Redesigning a minibinder against a bacterial NAD(P)-binding domain-containing protein

Target sequence: MKKIGFIGLGIMGKPMVKNLLKAGFEVTAYDILPAAVQEMAEAGAIAGTSPKQAAQGKDVVITMVPSGPIVRSLLEGEDGVLAGIPEGAVIVDMSSVTAIESQEFAKLAESKGCHFLDAPVSGGEPGAVAGTLAIMIGGKQEVVDKVHDVFEAMGSSITLIGPNGSGSIAKLANQVISNERP

Starting binder, 74 residues: MSELEEYARELARLVAEARKAARDTEEEYERQMQDEDFRENEELREAYLSAAQWFKNQGRKLERKYERVKRRLQ

A model of the two together, with the target as the first chain:
């Protein structure tokens, strides 16, 4: 069974972690808020202590945070994901970020011998709770195949859109349409 | 009033949304082609074109479904 580091335990992240646990994955959960980490530990996750520690020994590291600058700060530095993640692991950013940011994160991951997917979601908190998120992915098909079971635990529609950044573009275009309808 | 009629109206709305998303994505692509850095970033250009095509494909899938539902109503 794959070992997962999950970083970002907000309104979307917590139910996503719970669905991963329900599917039988081992999840190390981290957030800057200790109460969020404790909540996930009570749900059966391993309490993470830093992005680096959460990434150590993991097959997959998921980021689910509010913005691209936060994703970057979680990846870089002495306590960042890239300082702990094993070579060959997959980083999956499920945050809503720009296509350029996703390309930059992919390059950072590749510089450490890791794979990267931009995989933002639609469905809101209800979809996250139900495990029925629509997951829109930018990256390589062979990388998606490696972690498809992880996506299936959280979503019911899992689609490779194109290269890194294309998932981010699809997510942002979809949000703009929804906001433009009264 | 029927659930099928409501589904047909929802499908029609979703077709329009998918088509607009495709057009908006293509328009943004064309706008960015004025920028040399964008023109030189082949992977970013591919990401935009792939996203636009995905919305077009979604629109066609939803339209086929809409047409089937509409025929059952008439």
């Amino acid at each position: 069974m794959k070992k997962i580091g999950f970083i970002g335990l907000g309104i979307m992240g917590k139910p996503m972690v719970k669905n991963l646990l329900k599917a039988g994955f081992e999840v190390t959960a981290y957030d800057i808020l200790p109460a969020a980490v404790q909540e996930m530990a009570e749900a059966g996750a391993i309490a993470g202590t830093s992005p680096k520690q959460a990434a150590q020994g993991k097959d997959v590291v998921i980021t689910m945070v509010p913005s691209g600058p936060i994703v970057r700060s979680l990846l870089e530095g002495e306590d960042g994901v890239l300082a702990g993640i094993p070579e060959g692991a997959v980083i999956v950013d499920m945050s809503s970020v720009t296509a350029i940011e996703s390309q930059e994160f992919a390059k950072l991951a590749e510089s450490k011998g890791c794979h990267f997917l931009d995989a933002p979601v639609s469905g809101g908190e209800p979809g996250a709770v139900a495990g029925t998120l629509a997951i829109m992915i930018g990256g390589k098909q062979e990388v998606v195949d490696k972690v498809h079971d992880v996506f299936e635990a959280m979503g019911s529609s899992i689609t490779l859109i194109g290269p890194n950044g294309s998932g981010s573009i699809a997510k942002l275009a979809n949000q703009v349409i929804s906001n433009e309808r009264p | 009033m029927s659930e099928l009629e409501e589904y047909a109206r929802e499908l029609a709305r979703l077709v329009a949304e998918a088509r607009k998303a495709a057009r908006d994505t293509e328009e943004e692509y064309e706008r960015q082609m004025q920028d040399e850095d964008f023109r030189e970033n082949e992977e970013l250009r591919e990401a935009y074109l792939s996203a636009a095509q995905w919305f077009k494909n979604q629109g066609r899938k939803l339209e086929r479904k809409y047409e089937r539902v509409k025929r059952r109503l008439q």

Every structure and effect described here comes from a computer model's assessment of the interface, not from measurement.

Round 1. The starting binder gets three mutations in helix 3: E to Q at position 43, L to M at 44 and S to Q at 50. E43 packs on target P163, L44 on A99, I100 and Q103, and S50 grazes I161, G162 and P163. If only gains in predicted binding count, does this variant qualify? Prediction: it doesn't; binding falls sharply. No reliable complex emerges, so the cause is unclear, though methionine may fit the patch less snugly than branched leucine.

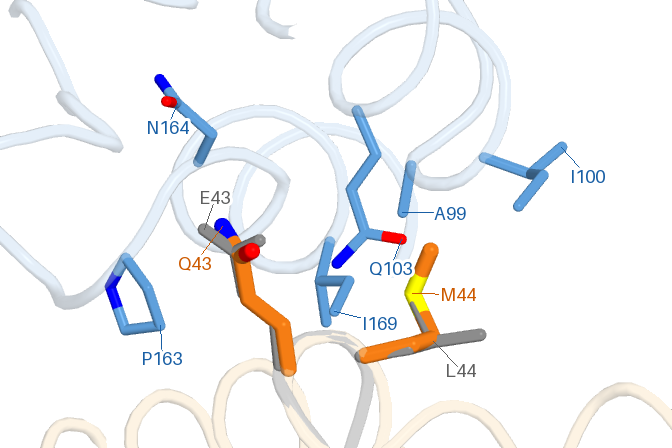
L to M at 44 and E to Q at 43 near target A99, I100, Q103 and P163, with old side chains gray, new ones orange and target residues blue. Here and below, any dashes link polar atoms that lie close in one sampled model; the description keeps to bonds found in a majority of the models.

Round 2. Next come A to M at position 21, E to Q at 46 and F to G at 55. Binder A21 brushes target I177, E46 rests on P163, and F55 covers A170, A173 and N174. Is predicted binding better, worse or the same? Prediction: much worse. The model cannot place the binder with confidence. Glycine is a natural suspect, since it removes a whole hydrophobic ring and tends to loosen helices.

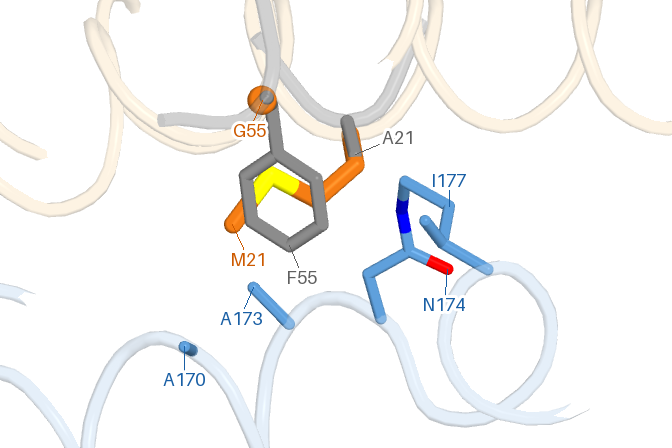
A to M at 21 and F to G at 55, with target A170, A173, N174 and I177.

Round 3. The mutations are E to T at position 17, A to I at 51 and F to W at 55. Binder E17 packs on target I177 and forms a salt bridge with R181, A51 sits against I169, and F55 covers A170, A173 and N174. Does this help or harm modelled binding? Prediction: it harms it badly, leaving no dependable pose. Two larger side chains may crowd the target helix, and the starting design remains the current lead.

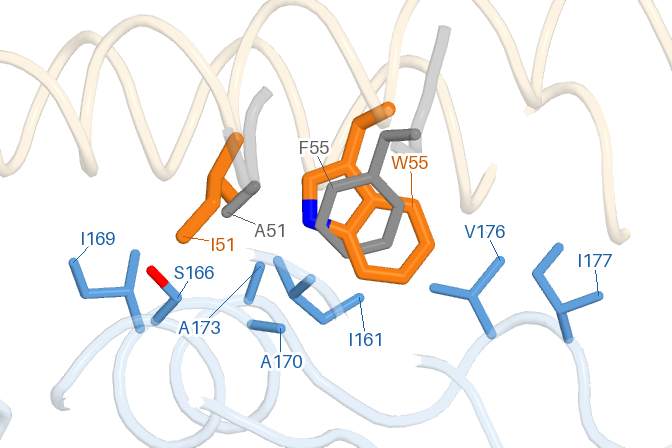
F to W at 55 and A to I at 51, with target I169, A170 and A173.

Round 4. This variant has E to L at position 17, S to A at 50 and W to Y at 54. Binder E17 meets target I177 and R181, S50 skims I161 through P163, and W54 lies on T159 and I161. Is this a predicted gain of affinity? Prediction: yes, affinity improves, and all three carry forward in the current lead. L17 keeps I177 without the salt bridge, A50 packs on I161, and Y54 keeps both partners, while binder A47 loses target G165. Leucine and alanine favor helices and plausibly suit the greasy isoleucines opposite, but the credit cannot be divided.

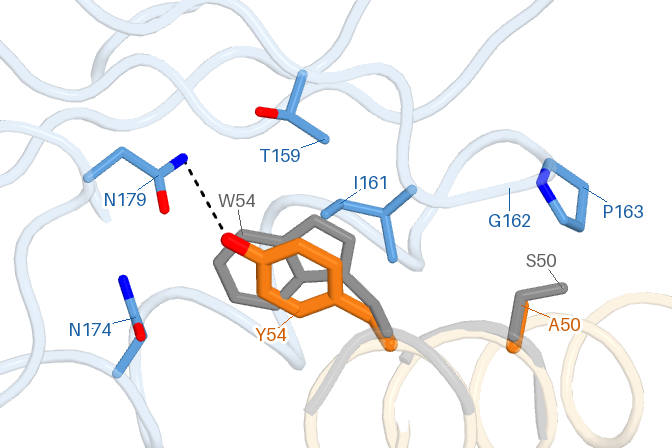
W to Y at 54 and S to A at 50, with target T159, I161, G162 and P163.

Round 5. Now take L to F at position 44, Y to F at 54 and Q to R at 58. Binder L44 touches target A99, I100 and Q103, Y54 touches T159 and I161, and Q58 has no stable partner. Does this qualify as a modelled improvement? Prediction: it doesn't; binding drops steeply. F54 keeps its contacts and R58 makes none, but F44 loses Q103. Binder N41 also loses its hydrogen bond to Q103, and F55 leaves N174. Binder E43 gains a backbone hydrogen bond to Q103 and a salt bridge with K107, so the ring at 44 may shift this end of the interface unfavorably.

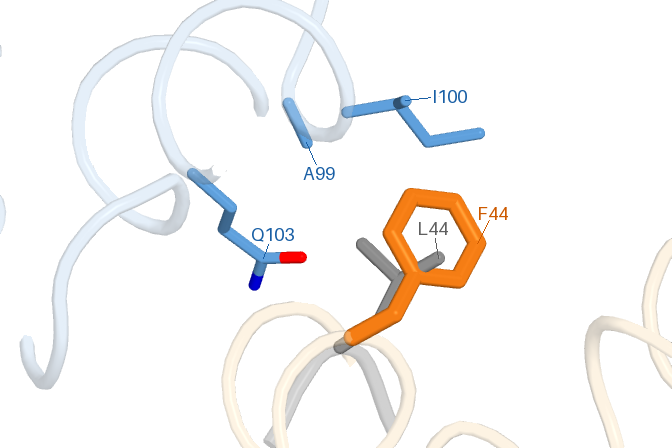
L to F at 44, with target A99, I100 and Q103.

Round 6. Helix 3 receives E to N at position 43, Y to W at 48 and F to L at 55. The old residues pack, respectively, on target P163, on I169, and on A170, A173 and N174. Is predicted binding better, worse or the same as the current lead's? Prediction: worse. W48 still meets I169 and N43 makes a backbone hydrogen bond to Q103, but L55 retains only N174. Binder L17 loses I177 and N41 loses Q103, losses that small packing gains elsewhere apparently cannot offset. Leucine may cover the target's alanines less well than a flat ring.

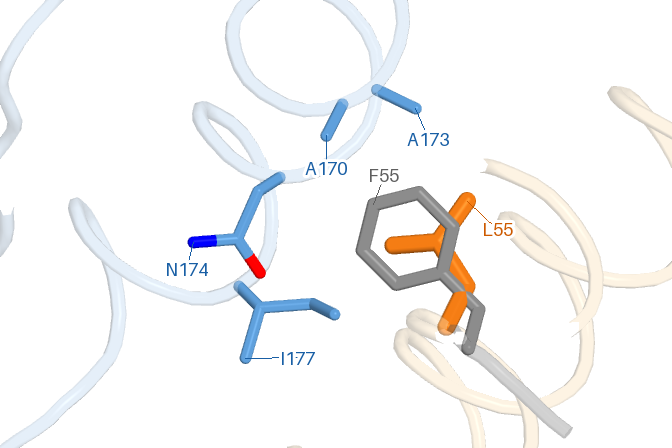
F to L at 55, with target A170, A173 and N174.

Round 7. Helix 1 gets L to M at position 11, R to A at 13 and L to V at 17. Binder L11 has no lasting target contact, R13 just reaches R181, and L17 packs on I177. Do these help or harm predicted binding? Prediction: they harm it greatly. Neither M11 nor A13 holds a contact, and V17 packs on V176 instead of I177. Valine is shorter and less comfortable in a helix, which may explain the switch.

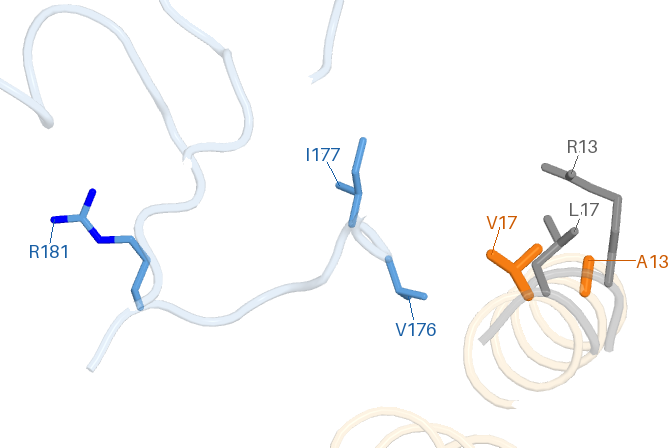
L to V at 17 and R to A at 13, with target V176, I177 and R181.

Round 8. Here the pair is Y to F at position 7 and A to L at 50. Binder Y7 does not regularly touch the target, while A50 packs on I161. Does modelled affinity rise? Prediction: no, it falls a long way, and no convincing pose remains. The target loop beginning at I161 may leave too little room for leucine, although an effect of position 7 on the binder's fold is possible.

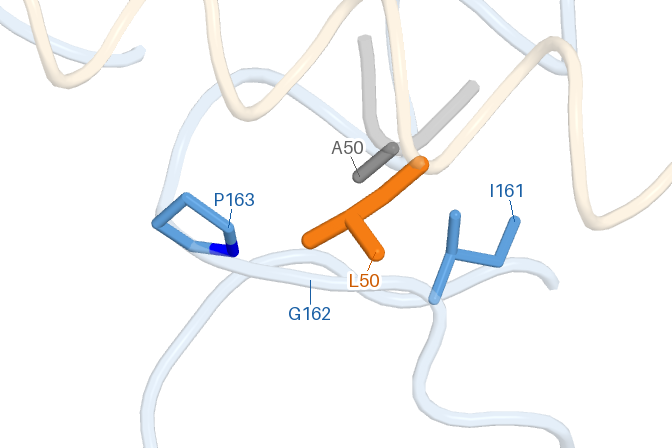
A to L at 50, with target I161, G162 and P163.

Round 9. Consider L to I at position 17 with A to F at 51. Binder L17 leans on target I177, and A51 on I169. Does this make the cut for improved predicted binding? Prediction: it doesn't; binding is far weaker, with the binder's placement uncertain. As in round 3, a beta-branched residue at 17 accompanies extra bulk at 51. A ring replacing a methyl could well push the helices apart, but the two effects remain entangled.

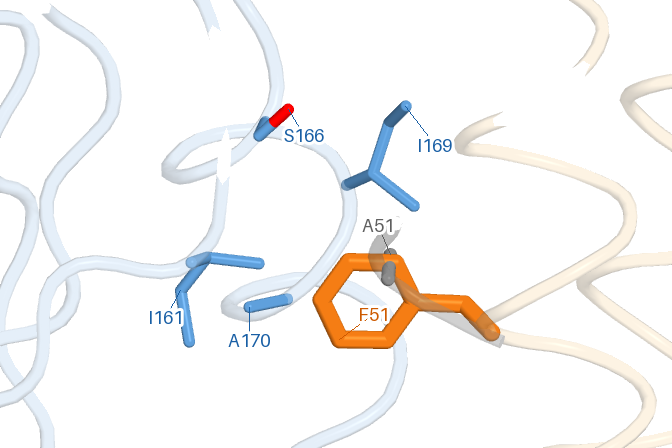
A to F at 51, with target I161, S166, I169 and A170.

Round 10. Two alanines grow: A to I at position 21 and A to L at 47. Binder A21 lightly touches target A173, and A47 packs on S166. Is modelled binding better, worse or unchanged? Prediction: far worse, with no trustworthy complex. Both alanines face small target residues, where backbones can approach closely, so either replacement might act as a wedge.

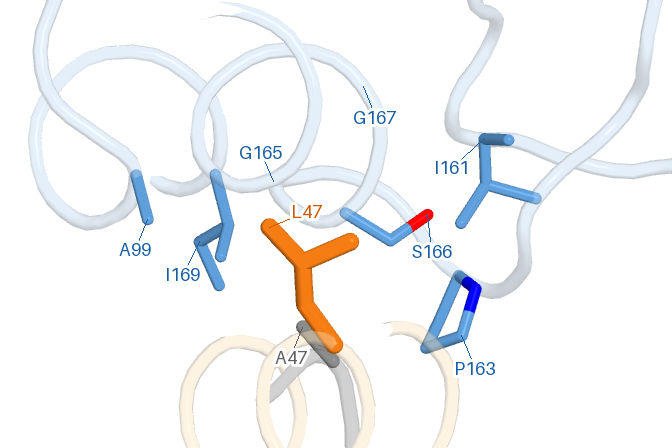
A to L at 47, overlaid on the earlier design's pose, with target P163, G165 and S166.

Round 11. This round pairs A to G at position 51 with Y to Q at 54. Binder A51 contacts target I169, and Y54 spans T159 and I161. Does that help or harm predicted binding? Prediction: it harms it severely, and the model settles on no clear pose. Glycine gives up a packing methyl and helix stability, while glutamine replaces a broad ring with a flexible polar chain. Both probably thin the hydrophobic contact.

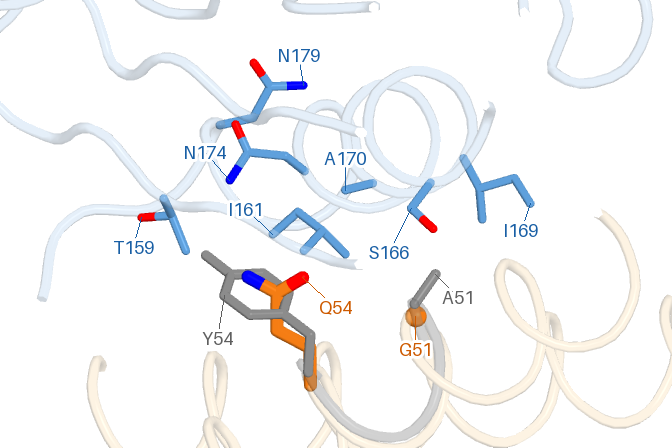
Y to Q at 54 and A to G at 51, with target T159, I161 and I169.

Round 12. The mutations are R to Y at position 13, A to H at 18 and A to P at 50. Binder R13 and A18 graze target R181 and I177 respectively, and A50 packs on I161. Is there a computed affinity gain? Prediction: no, there is a large loss. Y13 picks up P182, H18 still only grazes I177, and P50 packs on G162 instead of I161. Proline breaks a helix's backbone hydrogen bonding and may distort the binder's main contact helix.

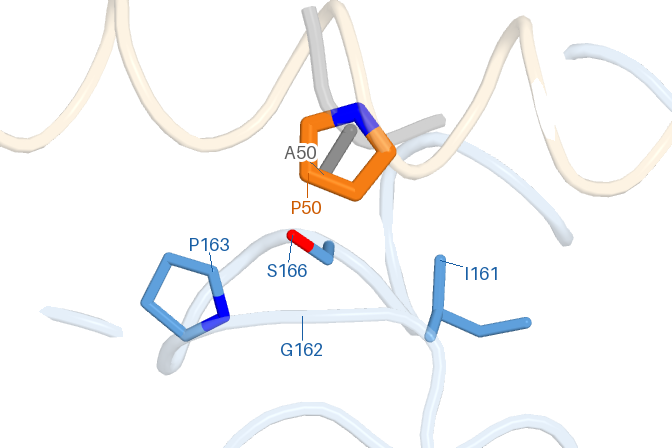
A to P at 50, with target I161, G162 and P163.

Round 13. Next are L to W at position 17, A to F at 21 and Y to V at 48. Binder L17 packs on target I177, A21 brushes A173, and Y48 lies against I169. Does this qualify as better predicted binding? Prediction: it doesn't; binding plunges and no credible pose is found. Two new rings may overfill the space beside the target helix, while valine may be too short to cover I169.

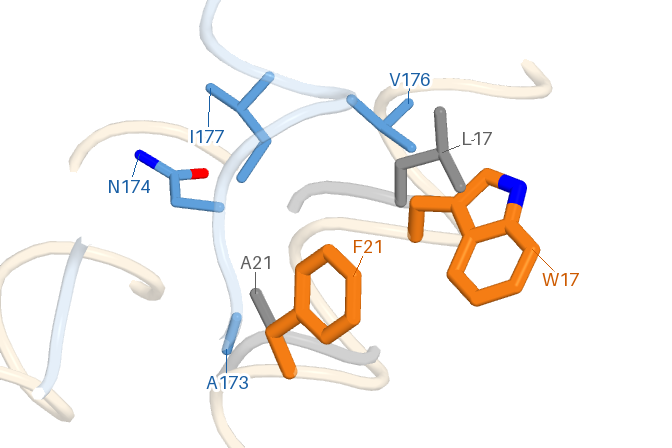
L to W at 17 and A to F at 21, with target A173, V176 and I177.

Round 14. Helix 1 takes Y to F at position 7, L to M at 11 and A to G at 21. Of the old residues, only A21 touches the target, and only faintly, at A173. Is predicted binding better, worse or the same? Prediction: worse. F7 and M11 stay out of contact, G21 skims I177, and binder Y54 adds target A170. These contacts don't explain the decline; a less stable helix might.

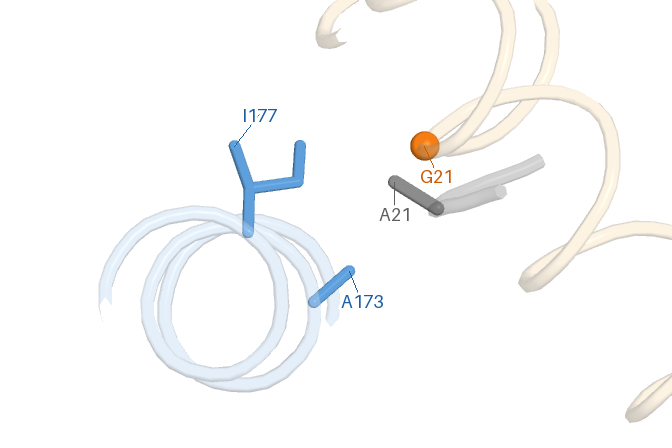
A to G at 21, with target A173 and I177.

Round 15. Take E to H at position 46 and F to N at 55. Binder E46 is just within reach of target P163, while F55 packs on A170, A173 and N174. Does this help or harm modelled binding? Prediction: it harms it heavily. H46 packs on P163, but N55 only brushes A170 and A173. Binder A51 and Y54 both gain A170, and Y54 reaches M136, yet this seems a poor substitute for phenylalanine's nonpolar surface.

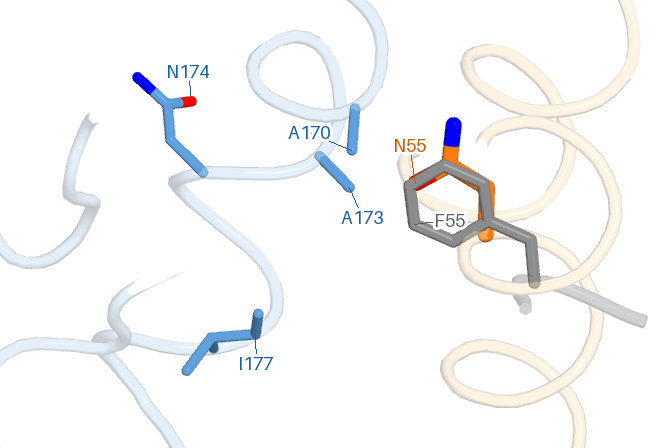
F to N at 55, with target A170, A173 and N174.

Round 16. This variant combines A to S at position 50, R to E at 60 and K to L at 70. Binder A50 packs on target I161, and the other two have no consistent partners. Does predicted affinity increase? Prediction: no, it is about unchanged, and the current lead stays. S50 returns to grazing I161 through P163, while E60 and L70 remain uninvolved. Position 50 seems to accept either small residue, suggesting alanine was not the main source of round 4's gain.

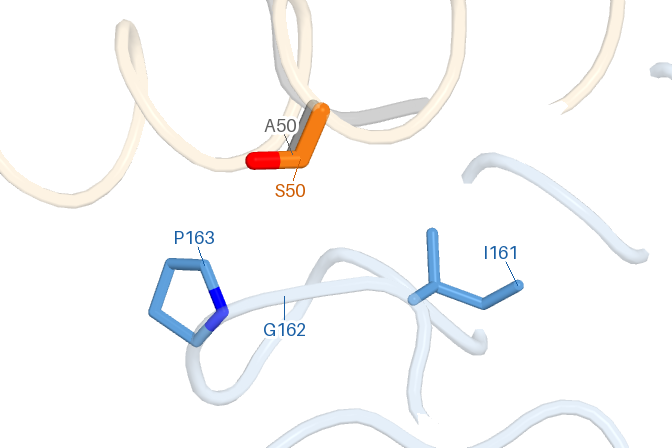
A to S at 50, with target I161, G162 and P163.

Round 17. The mutations are T to I at position 25, in helix 1, and E to P at 36, in helix 2. Binder T25 lightly touches target I169 and A173, and E36 has no regular contact. Does this qualify as improved predicted binding? Prediction: it qualifies; binding goes up, and both mutations are kept. I25 packs on I169 and A173, while P36 stays off the target. Replacing threonine's hydroxyl with hydrocarbon plausibly extends the hydrophobic interface, though proline could contribute by shaping the binder.

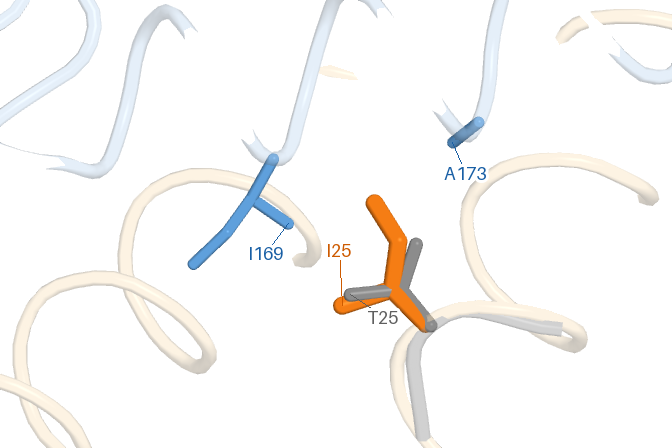
T to I at 25, with target I169 and A173.

The best design overall unites rounds 4 and 17, carrying L17, I25, P36, A50 and Y54. It has a confidently modelled interface and is predicted to bind far better than the starting binder.

Final sequence: MSELEEYARELARLVALARKAARDIEEEYERQMQDPDFRENEELREAYLAAAQYFKNQGRKLERKYERVKRRLQ

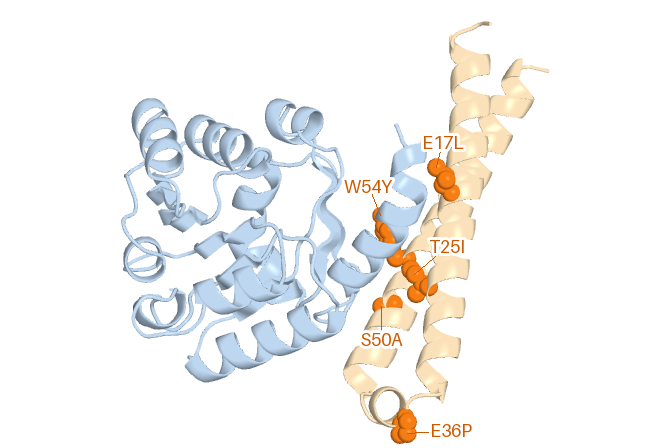
The whole final complex, with the target pale blue, the binder pale orange and side chains that differ from the start as orange spheres.

What does this target want? The predictions favor close, mostly nonpolar packing along its helix from S166 to E180. Binder L17 meets I177 and E180, I25 meets I169 and A173, and Y48 and A51 also cover I169. Aromatic rings suit the neighboring surfaces, with F55 on target A170 and N174, and Y54 on T159 and I161. At the other end, binder L44 packs on target A99, I100 and Q103, and N41 hydrogen bonds to Q103.

The predictions also favor small residues at close approaches: alanine at binder positions 21, 47 and 51, and alanine or serine at 50. They argue against bulk at those sites, glycine or proline on the contact faces of the helices, and replacing L44 or F55. The starting salt bridge to target R181 appears dispensable. Since every round changes several residues, these preferences are inferred from combinations.